# Minibinder substitutions against a Nocardia ABM domain-containing protein

The target was an ABM domain-containing protein from Nocardia.

Target sequence: MSTLTLNVRFAAKPGREAELREVLQEMIEPTLAEHGCLGYELYLHPTDPSRVVLLEEWVDADALAAHFETPHLKQCAAALDDILVEPFQLRRFTEI

Starting binder sequence: SNSAIYMLIVFPIDNAFRSAKPIDLEEARRRADAFERRNPDETKLVDLIRELIDLFERVQADGLNVAAYEDEFDALFDAVQEEYAKVFRRKNQ

Here is the predicted structure of the unmutated complex.
């Protein structure tokens, strides 16, 4: 049984930096309440306010699959296109 | 939205492939059809996503033998992500 770690990188359009943070911040509480979510943390770049990273930890792939079906994820996905300057970048890691 | 297609189709398939788990292919196809209806000009992206779905159907029919499909899956996944990025740039210019 292996936990999953996701590093998700976002870049906001100029003038939409606070909106990106708000959209992603609203994901935190409902995602932490999901079964199998072990961590869901938002990190800000110290000098570039347009750059934000989500660090996610999931107990397994089934928990992550369920996350993709949640209303809060679908709502977030719908909001991101107008806010991002480029596609988000998701990297998946599995503990050995 | 374009972020929604990645979050609701592309990455769920990638998650299933990496974990050797089945996925609801009928739902994946329904979502691809819905995206096509909302984005009729994005034919290349939709075609690539359908190829990814078709590839995963073959993987499931072969007992989730993901190791045998890794190179083919990675190449097609990369093509989807490249086309997704092009679509994103066009709609955000």

All structures and binding effects described here were computed, and none has been tested by experiment.

Mutant 1. L8I/R31K changed the binder's Leu8, which lay in helix 1 against target Lys74, and Arg31, which reached from helix 2 to form a salt bridge with target Glu69 while sitting near the like-charged Lys74. The pair was predicted to be harmless but no improvement, so the starting design was kept. Ile8 still touched Lys74, and Lys31 held the salt bridge without the close approach of positive charges. Binder Ser1 and Ala4 also picked up contacts with target Asp81 and Ala77, respectively. Both substitutions preserved the side chain's character, which probably explains the even result.

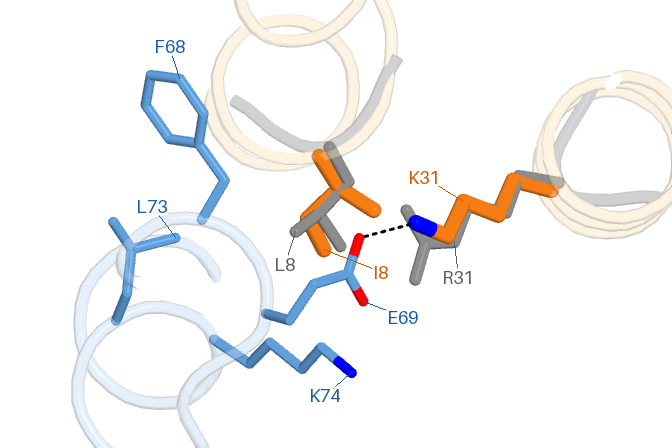
L8I/R31K near target Phe68, Glu69, Leu73 and Lys74, with old side chains in gray, new ones in orange and target residues in blue. Throughout, dashed lines are the polar contacts of just the one model drawn; the description keeps to bonds found in a majority of the models.

Mutant 2. M7Y replaced a methionine in binder helix 1 that rested on target Leu73, Ala77 and Phe88. Predicted binding stayed about level, and Met7 was retained. The tyrosine kept those neighbors and also reached target Phe68. This hydrophobic patch seemed to have room for a ring, although the flexible methionine apparently served it just as well.

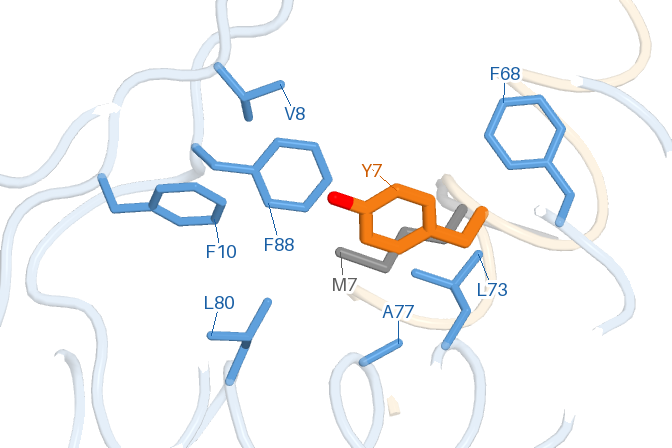
M7Y among target Phe68, Leu73, Ala77 and Phe88.

Mutant 3. R31H put histidine in place of the helix 2 arginine that paired with target Glu69 near Lys74. The substitution was predicted to be tolerated, without a gain, and was not adopted. His31 made no lasting contact with the target, binder Glu27 came near the like-charged Glu69, and binder Ser1 formed a hydrogen bond to target Asp81. The salt bridge therefore looked dispensable here, perhaps because repulsion from Lys74 had offset part of its value.

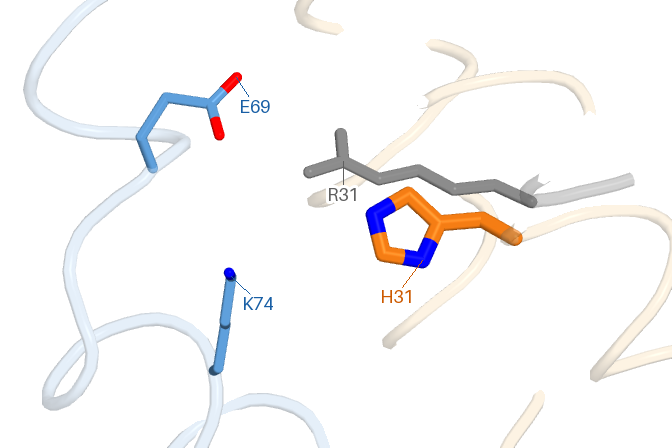
R31H beside target Glu69 and Lys74.

Mutant 4. L8M exchanged the helix 1 leucine lying against target Lys74 for an unbranched side chain. The mutant was expected to bind about as well as the starting design, which remained the best design so far. Met8 touched the same lysine. Leucine, isoleucine and methionine can all cover the hydrocarbon stem of a lysine, and the exact shape seemed to matter little.

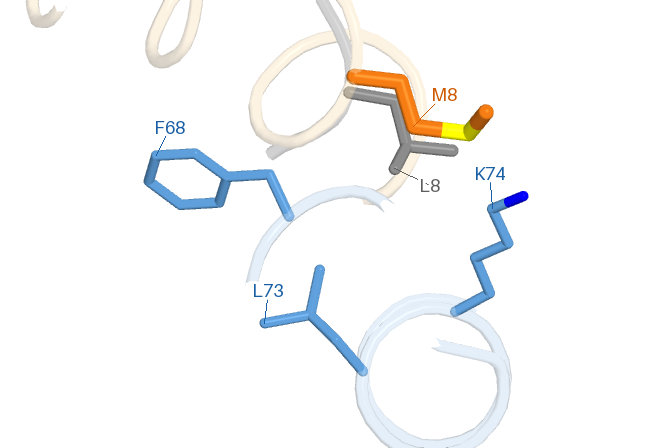
L8M with target Phe68, Leu73 and Lys74.

Mutant 5. A4I enlarged a residue near the start of binder helix 1, where alanine only grazed target Ala77. The predicted effect was neutral, and the substitution was set aside. Ile4 settled against target Ala77 and Ala78, and binder Ser1 gained a hydrogen bond to Asp81. These small alanines on a target helix left space for a larger neighbor, but covering them with isoleucine apparently added little.

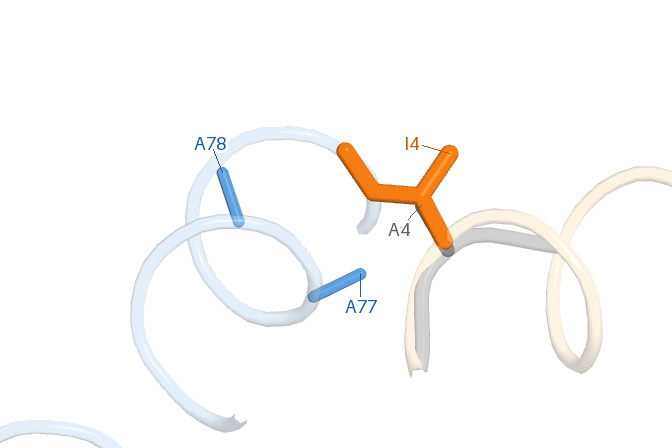
A4I facing target Ala77 and Ala78.

Mutant 6. K21N removed the charge from a lysine in the loop after binder helix 1, which had formed a salt bridge with target Asp62. It was predicted to be harmless, though no better, and Lys21 stayed. Asn21 made a hydrogen bond to the same aspartate. A neutral polar partner thus seemed enough for this carboxylate.

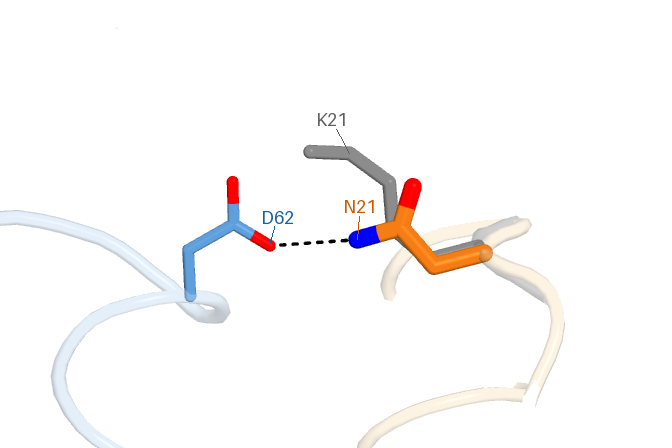
K21N next to target Asp62.

Mutant 7. A4E/Y6F altered binder helix 1 at Ala4, which brushed target Ala77, and at Tyr6, which leaned on Phe88 in a target loop. This mutant was expected to be a stronger binder and became the best design so far, so both substitutions were carried forward. Glu4 lay against target Ala77 and Ala78, while Phe6 made only slight contact with Phe88. Glutamate near the start of a helix can favor helix formation, and removing the tyrosine hydroxyl may have suited nonpolar surroundings. However, Ile4 had reached the same alanines without benefit, so the contacts did not explain the gain, and neither substitution could be credited alone.

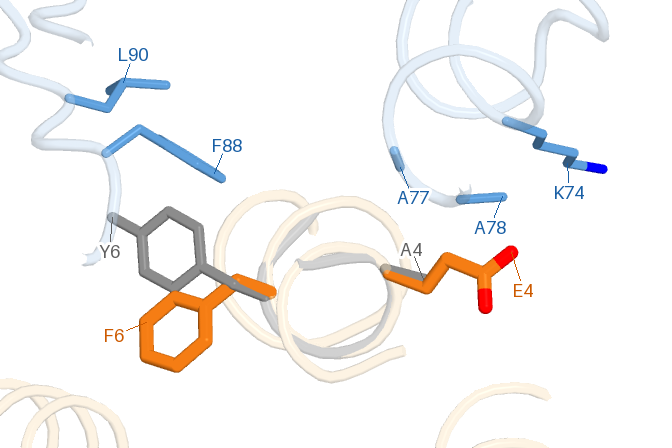
A4E/Y6F with target Lys74, Ala77, Ala78, Phe88 and Leu90.

Mutant 8. P12Q replaced a proline within binder helix 1 that touched target Phe68. The substitution was predicted to be advantageous and joined A4E/Y6F in the best design so far. Gln12 kept the Phe68 contact, lay against target Ala65, and formed hydrogen bonds to the Ala65 backbone and to Glu69. The start of the binder shifted as well: Ser1 moved from target Ala77 and Asp81 to Ala78, Ser3 met Ala77, and Glu4 left Ala77 for Lys74. Glutamine probably suited this site because its stem could cover nonpolar surface while its amide reached polar groups. It also restored the backbone NH that proline lacks, which may have steadied the helix.

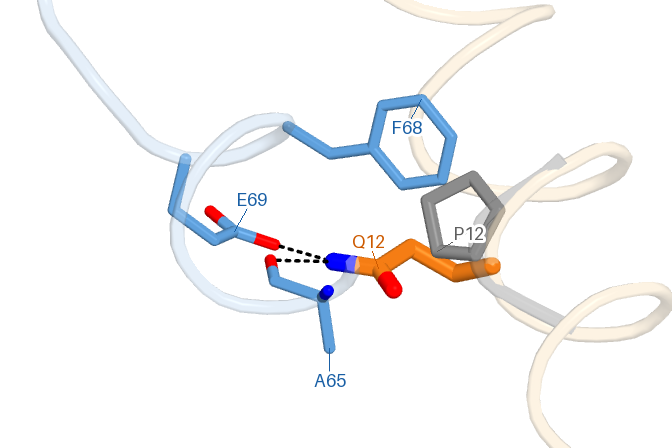
P12Q against target Ala65, Phe68 and Glu69.

Mutant 9. E4V placed a small hydrophobic residue at the helix 1 position where glutamate now rested on target Lys74. Little change in binding was predicted, and Glu4 was kept. Val4 touched target Lys74, Ala77 and Ala78, and binder Ser1 made a hydrogen bond to Asp81. The negative charge did not appear essential, and, as with isoleucine, broader nonpolar contact at this position brought no clear benefit.

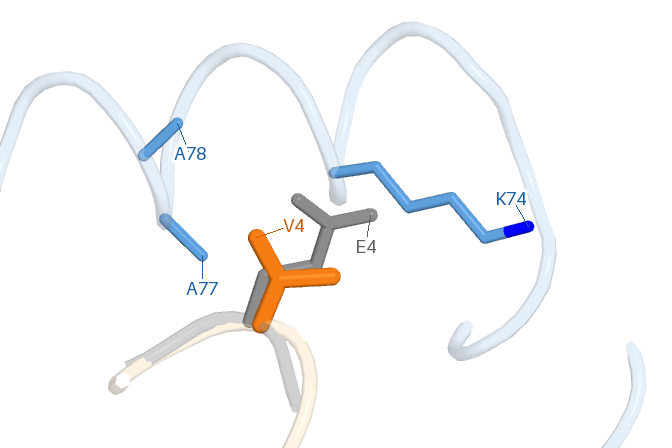
E4V near target Lys74, Ala77 and Ala78.

Mutant 10. S3T added a methyl group to a serine in binder helix 1 that touched target Ala77 and bonded to Asp81 through both backbone and side chain. It was predicted to be tolerated, leaving the best design so far unchanged. Thr3 preserved these interactions and reached target Phe88, as did binder Met7. The hydroxyl and backbone bonds to Asp81, which serine already supplied, were probably what mattered at this position.

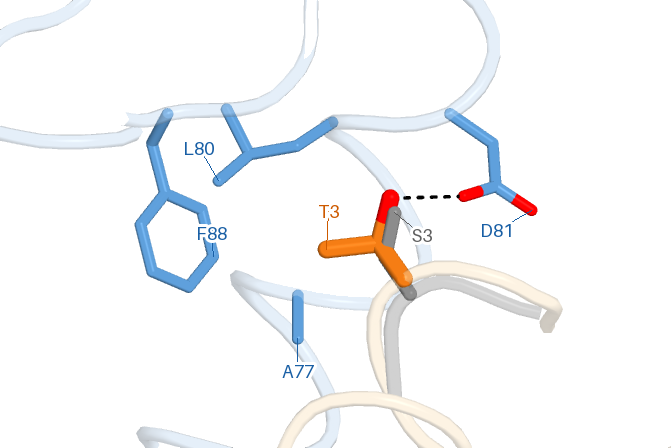
S3T with target Ala77, Leu80, Asp81 and Phe88.

Mutant 11. K21L/R31Q removed the positive charges of the binder's loop Lys21, paired with target Asp62, and helix 2 Arg31, paired with target Glu69. The combination was predicted to be severely damaging and was discarded. Leu21 touched target Ala61 instead of Asp62, and Gln31 had no persistent partner. Farther away, binder Glu4 and Leu8 gained some packing, but Asn2 lost its backbone bond to target Asp81, and Ser3 lost its side-chain bond to Asp81 and its contact with Ala77. Each salt bridge had been given up separately in the starting design at little predicted cost, although Asn21 had still bonded to Asp62. Leaving that aspartate without a polar partner, or losing both bridges at once, may have unsettled the binder's position, but the two substitutions were not tested apart.

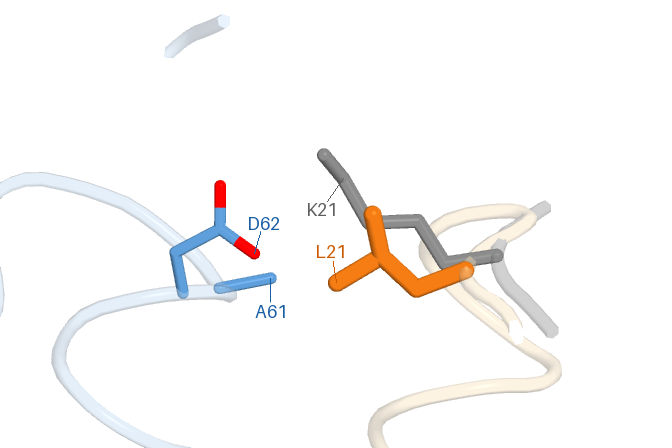
K21L beside target Ala61 and Asp62.

Mutant 12. Q12G/V87F changed the binder's Gln12, which engaged target Ala65, Phe68 and Glu69 from helix 1, and Val87, a helix 4 residue with no regular target contact. The mutant was expected to be a weaker binder and was not kept. Gly12 lost the hydrogen bonds and scarcely reached Phe68, while Phe87 also stayed clear of the target. Losing the glutamine was the likelier cause, particularly as glycine tends to loosen helices, but the bulkier Phe87 could also have disturbed the binder's own packing.

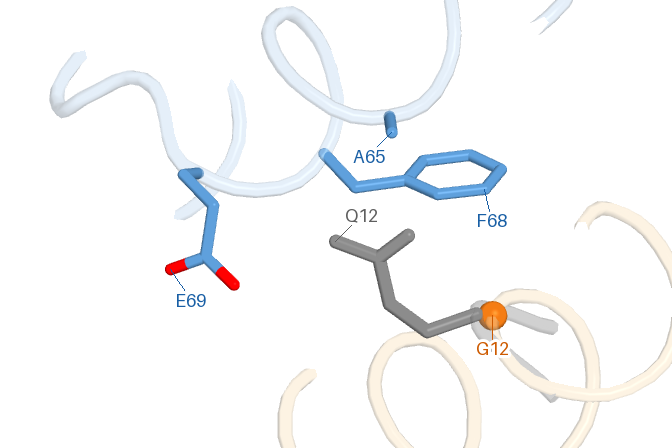
Q12G opposite target Ala65, Phe68 and Glu69.

Mutant 13. N2Y/N92T acted on both ends of the binder. Asn2 in helix 1 bonded to target Asp81 through its backbone, and Asn92 in helix 4 lay against target Lys13 and formed a hydrogen bond with it. The pair was predicted to be harmful, and both asparagines were retained. Tyr2 kept the backbone bond and added packing on Asp81, whereas Thr92 lost its hydrogen bond and only skimmed Lys13 and Val85. Contacts along helix 1 also shifted, with binder Met7 trading target Phe68 for Ala77 and Phe88, Glu4 leaving Lys74, and Ser1 moving from Ala78 to the Ala77 backbone. Threonine may have been too short to hold the loop lysine, though the rearrangement near Tyr2 could also have been responsible.

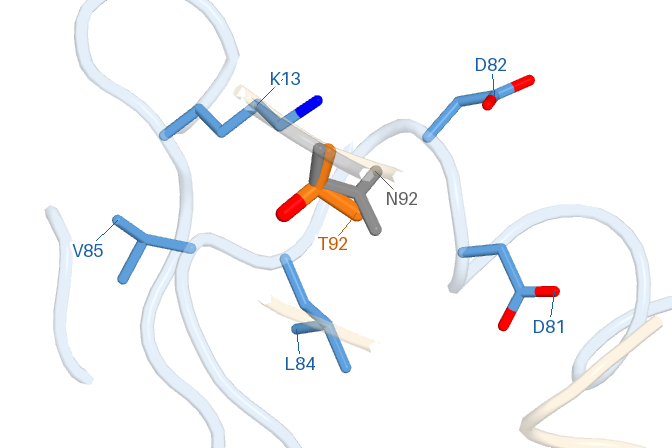
N92T near target Lys13, Leu84 and Val85.

Mutant 14. K21R lengthened the binder loop residue that lay against target Asp62 and formed a salt bridge with it. The mutant was expected to be neither a stronger nor a weaker binder, so lysine stayed. Arg21 kept the salt bridge but not the packing. Together with the asparagine result, this suggested that several hydrogen-bond donors could satisfy Asp62.

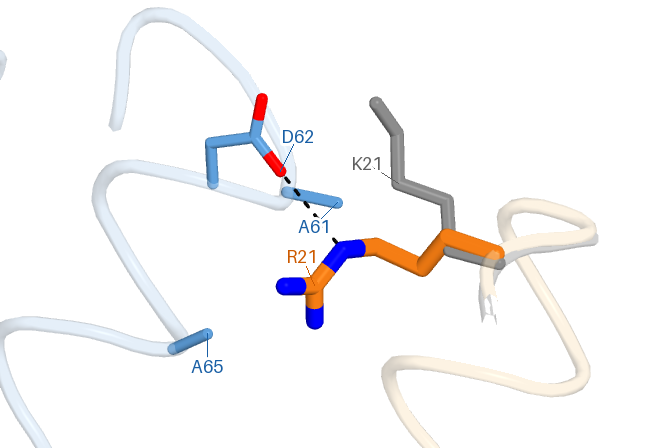
K21R with target Ala61, Asp62 and Ala65.

Mutant 15. Y84H put a smaller ring in binder helix 4, where tyrosine rested on Pro87 in a target loop. The substitution was predicted to be harmless, offered no advantage and was not carried forward. His84 rested on the same proline. Aromatic rings often stack well on proline, and either ring appeared sufficient.

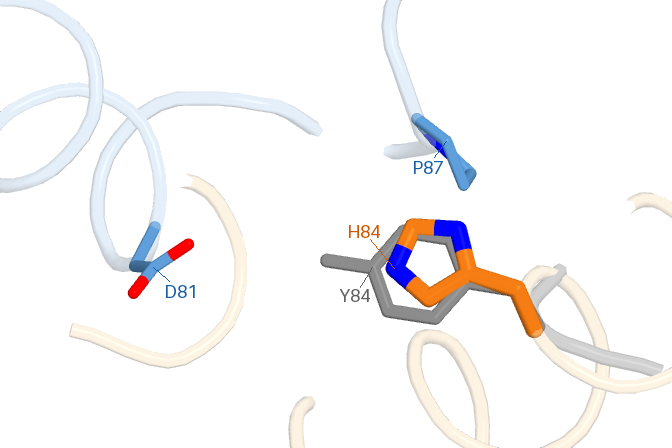
Y84H alongside target Asp81 and Pro87.

Mutant 16. N15Y/F88W enlarged the binder's Asn15 and Phe88. From helix 1, Asn15 touched target Ala61 and Leu64 and formed hydrogen bonds with the Ala61 backbone and with Arg92. From helix 4, Phe88 lay along the target loop of Leu84, Val85, Glu86 and Pro87. The mutant was expected to be a much weaker binder and was rejected. Its placement on the target was too uncertain for new contacts to be assigned. Both original residues had fitted among several neighbors, so the larger rings may have crowded them, and tyrosine was unlikely to reproduce the asparagine's hydrogen bonds. Either substitution, or both, could have caused the loss.

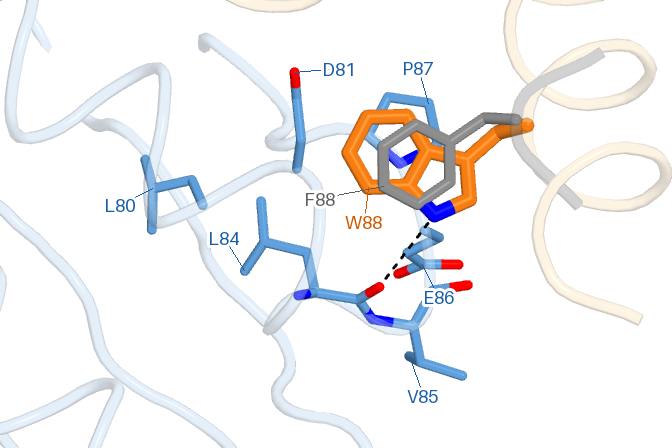
F88W at target Leu84, Val85, Glu86 and Pro87.

The best design overall was mutant 8, carrying A4E/Y6F/P12Q. It was expected to be a much stronger binder than the starting design, and its interface was modeled with confidence.

Final binder sequence: SNSEIFMLIVFQIDNAFRSAKPIDLEEARRRADAFERRNPDETKLVDLIRELIDLFERVQADGLNVAAYEDEFDALFDAVQEEYAKVFRRKNQ

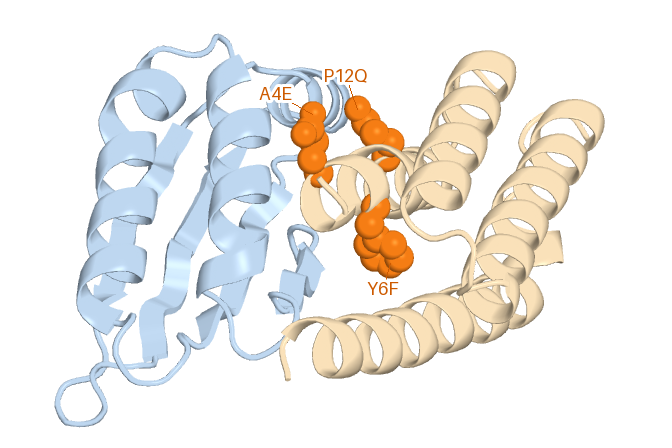
The final complex, with the target in pale blue, the binder in pale orange and the side chains changed by A4E/Y6F/P12Q as orange spheres.

The predictions favored a binder whose first helix laid hydrophobic side chains at positions 7, 8 and 11 across target Phe68, Leu73, Lys74, Phe88 and Leu90, with polar residues around them. Positions 4, 7 and 8 accepted several shapes, while Phe11 was never varied. The clearest single gain came from glutamine at position 12, a helix-compatible residue that reached target Ala65 and Glu69. The favored design also held target Asp81 with the backbone at positions 2 and 3 and a small hydroxyl side chain at 3, linked Ala61 and Arg92 through Asn15, and offered Asp62 a hydrogen-bond donor at 21. In helix 4, a ring at 84 and phenylalanine at 88 covered the target loop from Leu84 to Pro87, and Asn92 held target Lys13.

The predictions argued against proline at binder position 12 and, on the evidence of paired substitutions only, against glycine there, removing the charges at 21 and 31 together, replacing both terminal asparagines, and enlarging 15 and 88 together. Extra hydrophobic contact alone was not predicted to be helpful.